# Side-chain substitutions at the interface between an antibody Fv and MntR

## Sequences and site

The target is the bacterial transcriptional regulator MntR: MENLSLSASMEDYLEAIFHIVAEKRVARGKDIAASLRVHKSSVTAALRNLAENKLINYAPYDVVTLTPQGAALAQDVVWRHEALLNFFVQVLTIEEHLAEEVACRMEHALPRLIGDRLILFCDFLEVCPLTGKKWILGFQHFCNGDLTQKNCEHCLSLCLEDVTKNGLEVG

The starting binder is an antibody Fv: VH: QVQLVQSGAEVKKPGASVKVSCKASGYNFTTSRINWVRQAPGQGLEWMGDIRITGKYRQYDKKFQGRVTMTRDTSISTAYMELSRLRSDDTAVYYCARLRSRSRYGSGLDVWGQGTTVTVSS VL: DIQMTQSPSFLSASVGDRVTITCRASQGIEEYLAWYQQKPEKAPKRLIYAASKLQSGVPSRFSGSGSGTEFTLTISSLQPEDFATYYCQQTLLFAGTFGQGTKLEIK

Predicted complex (target, then binder):
Amino acid sequence: MENLSLSASMEDYLEAIFHIVAEKRVARGKDIAASLRVHKSSVTAALRNLAENKLINYAPYDVVTLTPQGAALAQDVVWRHEALLNFFVQVLTIEEHLAEEVACRMEHALPRLIGDRLILFCDFLEVCPLTGKKWILGFQHFCNGDLTQKNCEHCLSLCLEDVTKNGLEVG
Amino acid sequence: QVQLVQSGAEVKKPGASVKVSCKASGYNFTTSRINWVRQAPGQGLEWMGDIRITGKYRQYDKKFQGRVTMTRDTSISTAYMELSRLRSDDTAVYYCARLRSRSRYGSGLDVWGQGTTVTVSS
Amino acid sequence: DIQMTQSPSFLSASVGDRVTITCRASQGIEEYLAWYQQKPEKAPKRLIYAASKLQSGVPSRFSGSGSGTEFTLTISSLQPEDFATYYCQQTLLFAGTFGQGTKLEIK
């Protein structure tokens, strides 16, 4: 929860349960163990912990569903993952596989403020005529070592042209 | 500029299958989930399922499990929904829609395709 | 499963009126709720997400409020283009459940 400090391991369990429940309507200990590639004894301990924190409903024979609170925390992990992934792929133009791998590792440490800013920045690039996709193209040229003044001036002139045509309000 | 463009209307007989396509443009297709929602004539919206474009995660509403398959082809930025063993009550407009997490409280479906009318009649 | 119930199912109003549409969840969903507008023969359009956050490009006359099980969509001064069907959707659990809709018609 936003006021409940969960370990990275507990967040991984909660996320796994969320996805399994999405697919199968209930999660079982064997499905969780397979998904996380951990021993069944570790799963049992983790499930008891999550149940004690009222994040799951833990029934006999390892039948697991999410409470509303558990679903909310699981979704929190998912959006942190997606905030990082979208930034890496859309802004930094990182290859998907690497971006996915790193997002999985970093999501557990991502504060809400930073996640929100990553998402807002990606949205800003989609809608703002001043910064748009032209900045990302310029960044790709910079990364490739193509730093000619002509490339920078061309990108800037396209941004200025867009601003002029869209007419900024001075009011 | 962000768009989802769907394949054209289809007329099918009971027992057949239909595969609807949904082509994304104006954003990085791999950074989203594509949801499928249908609407029968004069009725409300009915969620069918979603697919996360990166990875292996798919989920289907219980009503459609066993009959629906959601796939994608990232090389052409296209998602697909296939519904098999069609019945007359599957006559509906089928929408694809993009989901991106905008908040810890979820975001809903921010961009919708134009819809694909599927008519099932003998 | 979470059921979403909208009220009223039909609403008749005049341009300039203040309109409120209610959505009730069968169990607590915190602020995991979105609102959509759909015009005849058109795809739905998201108005509100996270119960109260306005979608970019949506007029400020639209607002959302609520948490837990009770949610409202308010249009502060109805315009001719606002006559449409409105849907809520819970977004807490992956099986997104829509309300049955509220048709807003001109009086």
């Amino acid at each position: 929860m936003e006021n409940l400090s969960l370990s990275a391991s507990m967040e991984d369990y909660l996320e796994a349960i969320f996805h399994i429940v999405a697919e199968k309507r209930v999660a079982r200990g064997k499905d969780i163990a397979a998904s996380l590639r951990v021993h069944k004894s570790s799963v049992t301990a983790a499930l008891r912990n999550l149940a004690e924190n009222k994040l799951i409903n833990y029934a006999p024979y390892d039948v697991v569903t999410l409470t509303p609170q558990g679903a909310a925390l699981a979704q929190d992990v998912v959006w942190r993952h997606e905030a990082l992934l979208n930034f890496f792929v859309q802004v930094l133009t990182i290859e998907e596989h690497l971006a996915e791998e790193v997002a999985c590792r970093m999501e557990h440490a991502l504060p809400r403020l930073i996640g929100d800013r990553l998402i807002l920045f990606c949205d800003f690039l989609e809608v703002c005529p001043l910064t748009g996709k032209k900045w990302i193209l310029g960044f790709q040229h910079f990364c490739n070592g193509d730093l000619t003044q002509k490339n920078c001036e061309h990108c800037l002139s396209l941004c200025l042209e867009d601003v002029t045509k869209n007419g900024l309000e001075v009011g | 500029q962000v768009q989802l463009v769907q394949s054209g209307a289809e007329v099918k007989k009971p027992g057949a299958s239909v595969k609807v396509s949904c082509k994304a443009s104006g954003y990085n297709f791999t950074t989203s989930r594509i949801n499928w929602v249908r609407q029968a004539p004069g009725q409300g919206l009915e969620w069918m399922g979603d697919i996360r474009i990166t990875g292996k995660y798919r989920q289907y509403d219980k009503k459609f499990q066993g009959r629906v398959t959601m796939t994608r082809d990232t090389s052409i930025s296209t998602a697909y929904m296939e519904l098999s063993r069609l019945r007359s009550d599957d006559t509906a407009v089928y929408y694809c829609a993009r989901l991106r997490s905008r908040s810890r409280y979820g975001s809903g479906l921010d961009v919708w395709g134009q819809g694909t009318t599927v008519t099932v009649s003998s | 499963d979470i059921q979403m119930t909208q009220s009223p199912s039909f609403l008749s109003a005049s341009v300039g009126d203040r309109v409120t549409i209610t959505c009730r969840a069968s169990q607590g969903i915190e602020e995991y709720l979105a609102w959509y507008q759909q015009k005849p023969e058109k795809a739905p359009k998201r108005l509100i997400y996270a119960a109260s956050k306005l979608q970019s490009g949506v007029p400020s006359r639209f607002s959302g409020s609520g948490s837990g099980t009770e949610f409202t969509l308010t249009i502060s001064s109805l315009q001719p283009e606002d006559f449409a069907t409105y849907y809520c959707q819970q977004t807490l659990l992956f099986a997104g459940t829509f309300g049955q809709g509220t048709k807003l018609e001109i009086k």

All structures and effects described here are computed from a model and remain untested by experiment. Numbering is sequential along each chain. Binder residues are marked VH or VL, and unmarked residues belong to MntR.

The site is mostly helical and rich in acidic side chains. In the starting complex, VH Arg33 pairs with Glu82, VH Arg52 with Glu100, and VH Arg100 and VH Arg102 with Asp123. VH Tyr57 rests on His19, while CDR-L3 lies against Phe18, Ala22 and the stretch from Pro68 to Gln75. Each step modifies the best design so far, called the reference, and is compared with it.

## CDR-H3 and neighbouring loops

In step 1, VH Arg104 to Tyr is predicted to be neutral. The arginine forms a salt bridge with Asp76 and lies against Trp79 and Arg112, close to the latter's positive charge. Tyrosine retains only the Arg112 contact, so relief of repulsion may offset the lost interactions. The starting design remains the reference.

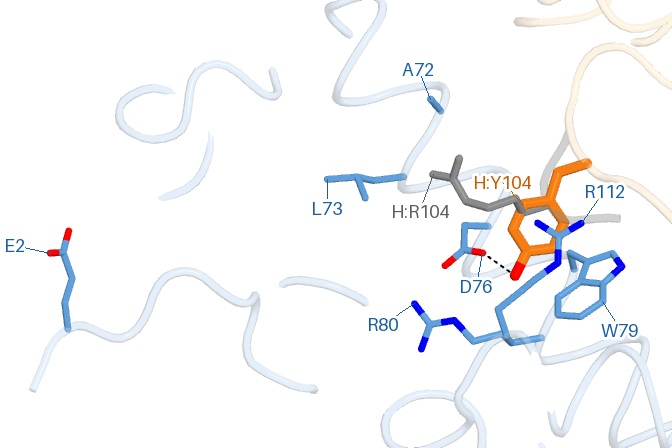
VH Arg104 to Tyr is shown with the old side chain in gray, the new one in orange, and target residues, including Asp76, Trp79 and Arg112, in blue. Dashes in these pictures mark polar contacts in a single prediction; the text goes by what most predictions agree on, which may be fewer bonds.

Step 2 combines VH Thr54 to Val with VH Arg104 to Phe, and predicted stability is essentially unchanged. Valine reaches the hydrophobic Leu85 and Val89, whereas threonine only grazes Glu96 and Glu100. Phenylalanine keeps the Trp79 and Arg112 contacts but cannot pair with Asp76, and the bridge from VH Arg102 to Asp123 also disappears. Added nonpolar contact may balance the lost charge pairs. Neither substitution is kept.

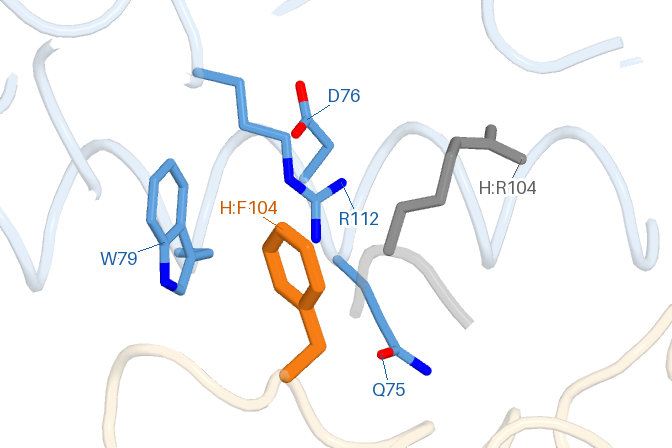
VH Arg104 to Phe is shown near Asp76, Trp79 and Arg112, with the old binder superposed on the new pose.

Step 3 pairs VH Arg102 to Met with VL Leu92 to Phe and is predicted to stabilize the complex. VH residue 102 gives up its salt bridge with Asp123, instead lying against Glu82 and hydrogen bonding to Trp79 through its backbone. VL residue 92 leaves Pro68, Ala71 and Ala72 and loses its backbone bond to Gln75, which it now only brushes. The Fv shifts, so that VH Tyr60 bonds backbone to backbone with Ala22 and contacts Glu23, while VH Gln65 meets Arg25. The benefit may come from this new seating and cannot be assigned to either substitution alone. Both enter the reference.

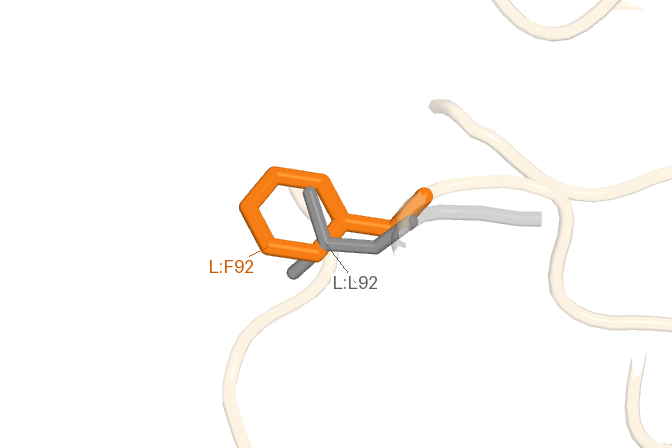
VL Leu92 to Phe is shown with the old binder superposed on the new pose and no target residue near enough to draw.

## CDR-H1 and CDR-H2

In step 4, VH Tyr27 to Pro together with VH Tyr57 to Trp has a negative predicted effect. VH residue 27 stays at the fringe of Lys133, tryptophan keeps His19 and adds His81, and VH Asn28 gains a hydrogen bond to Glu126. However, VH Tyr60 separates from Glu23, and VH Arg100 loses its bond to the Asp123 backbone. Either the larger ring or the rigid proline could disturb the fit. The pair is discarded.

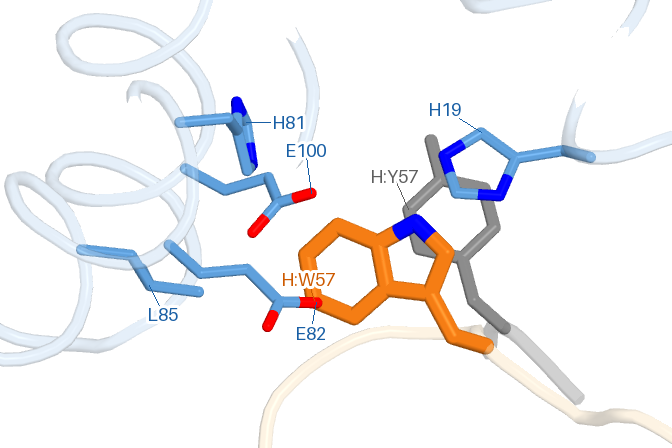
VH Tyr57 to Trp is shown with His19, His81 and Glu82.

In step 5, VH Arg52 to Asn is predicted to be beneficial. The arginine's salt bridges with Glu82 and Glu100 give way to a hydrogen bond with Glu82. Alongside, VH Ile53 settles onto Leu85 and Asn86, and VH Thr54 hydrogen bonds to Glu100. The shorter side chain plausibly lets CDR-H2 sit closer, outweighing losses that also include the bridge from VH Arg98 to Glu126. This variant becomes the reference.

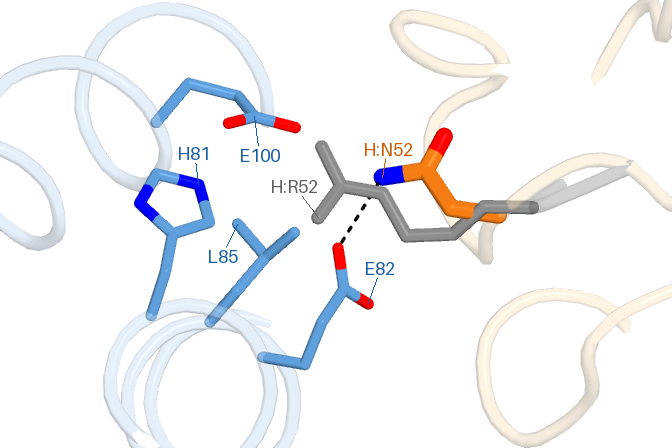
VH Arg52 to Asn is shown with His81, Glu82, Leu85 and Glu100.

## The surface around His19 and Glu82

Step 6 introduces VH Arg104 to Ile and VL Phe94 to Tyr, which together are predicted to destabilize the complex. Isoleucine leaves Trp79 and Arg112 and only skims Ile119, Leu120 and Asp123, while the VL ring exchanges Glu82 for Val78. Lost packing in CDR-H3 and a poorly accommodated hydroxyl in CDR-L3 are both possible causes. Neither substitution is carried forward.

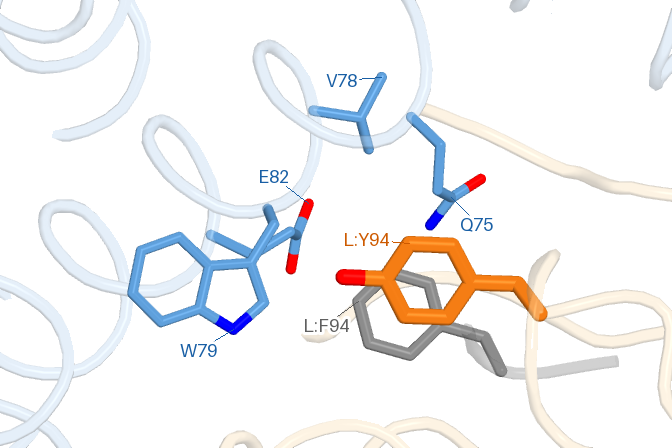
VL Phe94 to Tyr is shown with Gln75, Val78, Trp79 and Glu82.

For VH Tyr57 to Thr, in step 7, the predicted effect is strongly negative. Threonine contacts and hydrogen bonds to Glu82 but does not replace the ring on His19. VH Ile53 also lifts off Leu85 and Asn86, and VH Thr54 off Glu96. New polar contacts, including a bridge from VH Arg72 to Glu96, apparently cannot make up for this packing. The tyrosine stays.

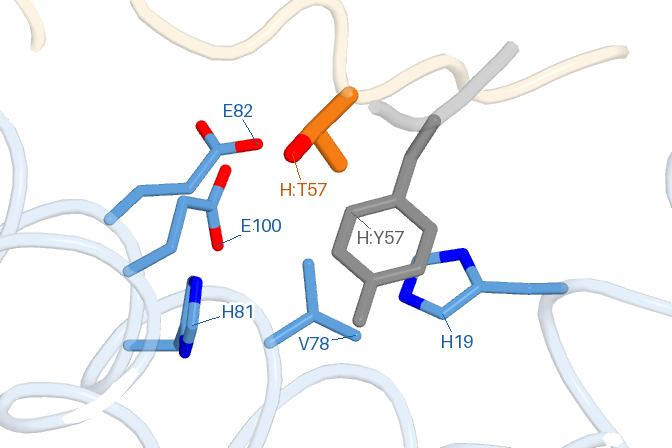
VH Tyr57 to Thr is shown with His19, Val78, His81 and Glu82.

Step 8, VH Asn52 to Tyr, is predicted to be deleterious. The ring lies on Glu82 and Leu85 and hydrogen bonds to Asn86 rather than Glu82. It appears to crowd out its neighbours, since VH Ile53 loses Leu85 and Asn86 and VH Thr54 loses its bond to Glu100. Salt bridges from VH Arg98 and VH Arg100 to Glu126 appear but do not compensate, and the reference stands.

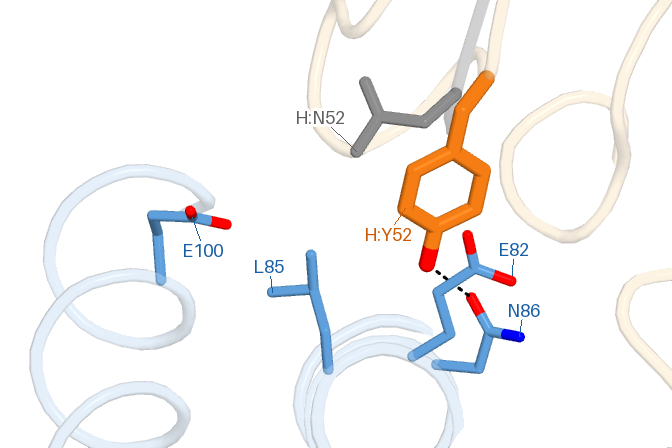
VH Asn52 to Tyr is shown with Glu82, Leu85, Asn86 and Glu100.

In step 9, VH Asn52 to Lys is predicted to destabilize the complex and is not kept. Lysine lies along Glu82 but hydrogen bonds to His81 instead, and the same contacts of VH Ile53 and VH Thr54 are lost. Arginine, tyrosine and lysine all fare worse than asparagine, suggesting that compactness matters more here than complementary charge.

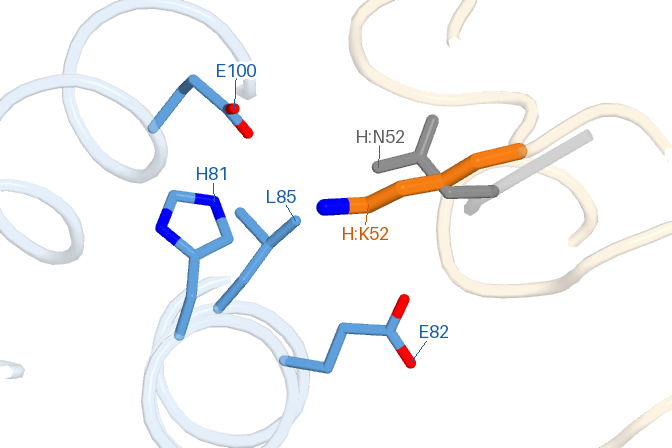
VH Asn52 to Lys is shown with His81, Glu82, Leu85 and Glu100.

Step 10, VL Phe94 to Lys, has a negative predicted effect. The phenylalanine rests against Glu82, whereas lysine finds no lasting partner despite the nearby carboxylate. A flexible, charged chain probably favors solvent over the space the ring fills. The phenylalanine is retained.

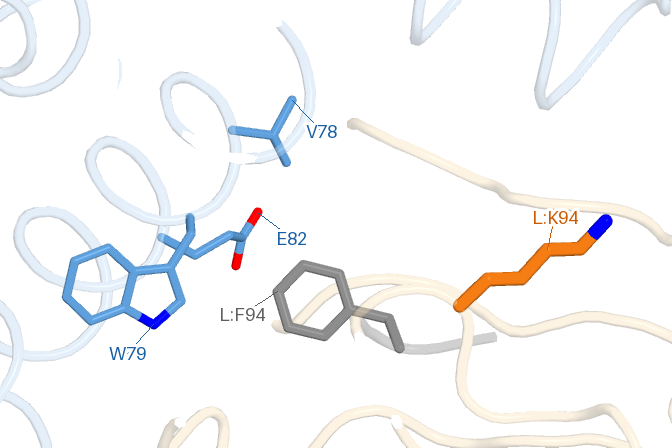
VL Phe94 to Lys is shown with Val78, Trp79 and Glu82.

In step 11, VH Ile53 to Arg is predicted to be deleterious. Arginine preserves contact with Leu85 and Asn86 and adds a salt bridge to Glu82, and CDR-H3 gains bridges to Glu126. Yet VH Asn52 loses its bond to Glu82, and VH Thr54 loses both Leu85 and its bond to Glu100. The arginine may compete for Glu82 and unsettle the loop, and it is not adopted.

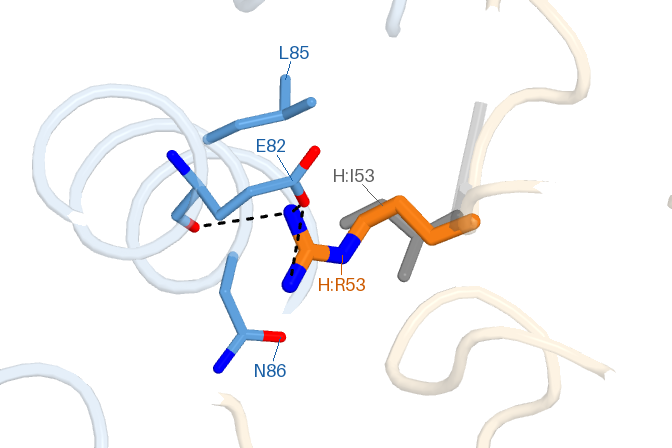
VH Ile53 to Arg is shown with Glu82, Leu85 and Asn86.

Step 12, VH Tyr57 to Leu, is predicted to destabilize the complex severely and is discarded. The tyrosine rests on His19, but the leucine variant cannot be placed reliably on the target, so its contacts cannot be interpreted. Together with step 7, this suggests that the position needs an aromatic ring and that hydrophobicity alone is insufficient.

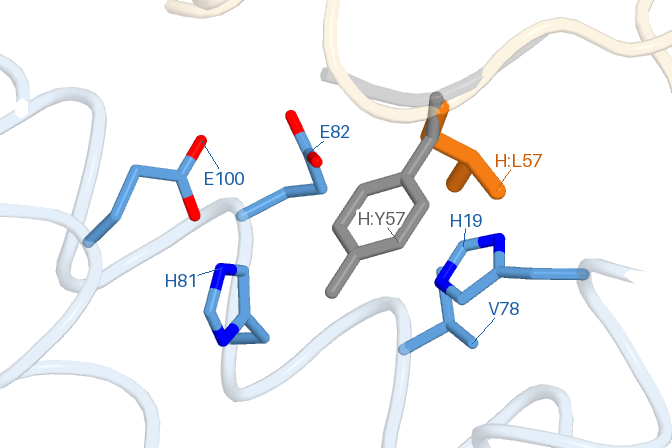
VH Tyr57 to Leu is shown near His19, His81 and Glu82, with the variant superposed on the earlier pose.

## The flanks of CDR-H2

In step 13, VH Arg58 to Lys is predicted to be neutral. The salt bridge with Glu23 gives way to glancing contact with Ala22 and Glu23, while VL Leu93 gains contact with Phe18. The bridge may contribute little, or the new packing may offset its loss. The reference is unchanged.

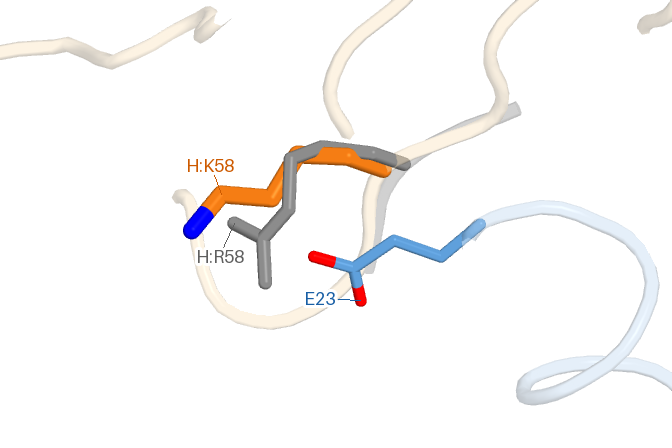
VH Arg58 to Lys is shown beside Glu23.

For step 14, VH Thr54 to Gln, the predicted effect is negative. Threonine in this reference fits among Leu85, Glu96 and Glu100 and hydrogen bonds to Glu100. Glutamine keeps only Leu85, while VH Ile53 leaves Leu85 and Asn86 and VH Lys56 leaves Glu100. The longer side chain probably holds the loop away from the target, and threonine is retained.

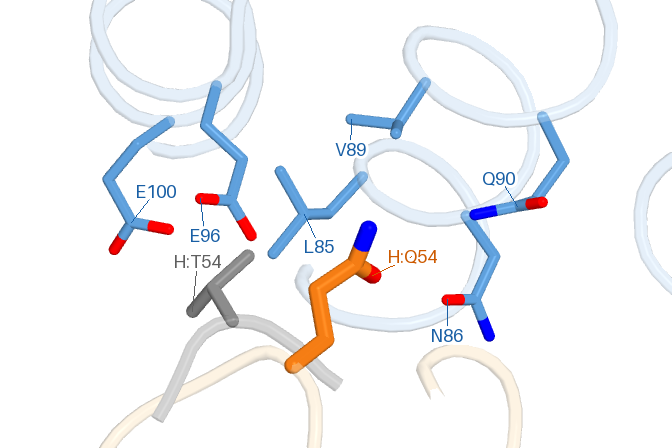
VH Thr54 to Gln is shown with Leu85, Val89, Glu96 and Glu100.

## The edge from Asp123 to Lys133

In step 15, VH Tyr27 to Arg is predicted to stabilize the complex and joins the reference. Tyrosine makes only marginal contact with Glu126 and Lys133, as does arginine with Pro129 and Lys133, so direct contacts do not explain the gain. Elsewhere, VH Arg98 pairs with Glu126 and VL Leu93 meets Phe18, while VH Thr31 loses packing against Gln90 and VH Gln65 its bond to Ala22. The effect may be indirect, although both new contacts also arise in variants that do not improve.

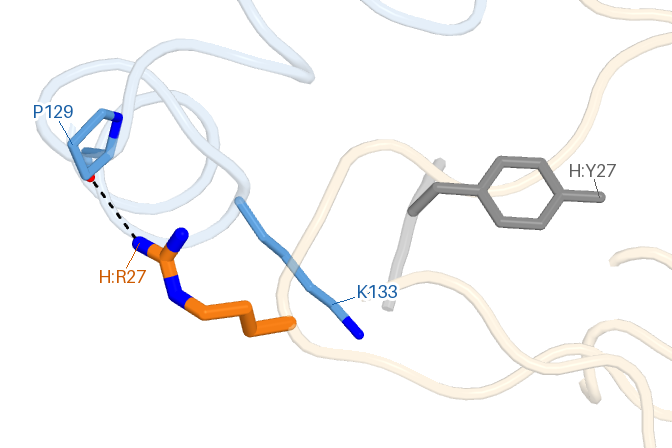
VH Tyr27 to Arg is shown near Pro129 and Lys133, with the old binder superposed on the new pose.

Step 16, VH Arg100 to His, leaves predicted stability about the same and is not kept. Histidine loses the salt bridge to Asp123 and makes no persistent contact. VH Met102 gains Asn86, while VL Phe92 leaves Gln75. This bridge therefore seems dispensable.

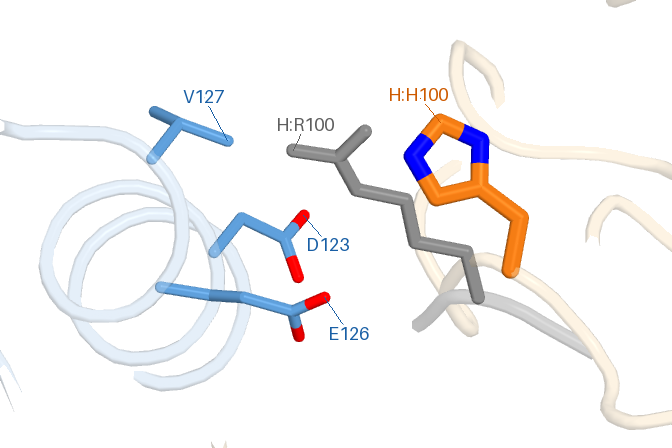
VH Arg100 to His is shown with Asp123, Glu126 and Val127.

## The whole interface

The best design overall is the reference set in step 15: VH: QVQLVQSGAEVKKPGASVKVSCKASGRNFTTSRINWVRQAPGQGLEWMGDINITGKYRQYDKKFQGRVTMTRDTSISTAYMELSRLRSDDTAVYYCARLRSMSRYGSGLDVWGQGTTVTVSS VL: DIQMTQSPSFLSASVGDRVTITCRASQGIEEYLAWYQQKPEKAPKRLIYAASKLQSGVPSRFSGSGSGTEFTLTISSLQPEDFATYYCQQTFLFAGTFGQGTKLEIK

It carries VH Tyr27 to Arg, VH Arg52 to Asn, VH Arg102 to Met and VL Leu92 to Phe. Its complex is predicted to be far more stable than the starting one, and its interface is modelled with confidence.

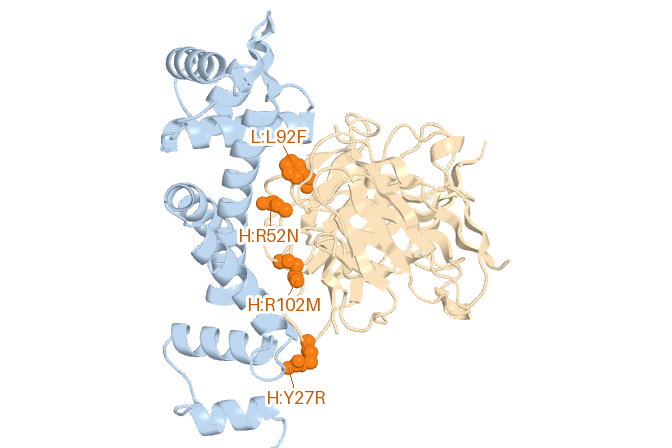
The final complex is shown with MntR in pale blue, the Fv in pale orange, and side chains that differ from the start as orange spheres.

The predictions favor a CDR-H2 seated closely against Glu82, Leu85, Asn86 and Glu100. This calls for a compact hydrogen-bonding residue at VH 52, a hydrophobic one at VH 53 and a small one at VH 54, here asparagine, isoleucine and threonine. VH Tyr57 on His19 is the most sensitive position tested, and even tryptophan, tried only in a pair, shows no advantage. VL 94 favors phenylalanine against Val78, Trp79 and Glu82.

Around this core, the predictions favor arginine at VH 27, for unclear reasons, and VH Met102 together with VL Phe92. Arginine or an aromatic ring appears acceptable at VH 104, and the salt bridges of VH Arg58 and VH Arg100 can be lost at little predicted cost. The changes to avoid are long or bulky side chains at VH 52 to 54, removal of the rings at VH 57 and VL 94, and positive charge added near Glu82 at the expense of close packing.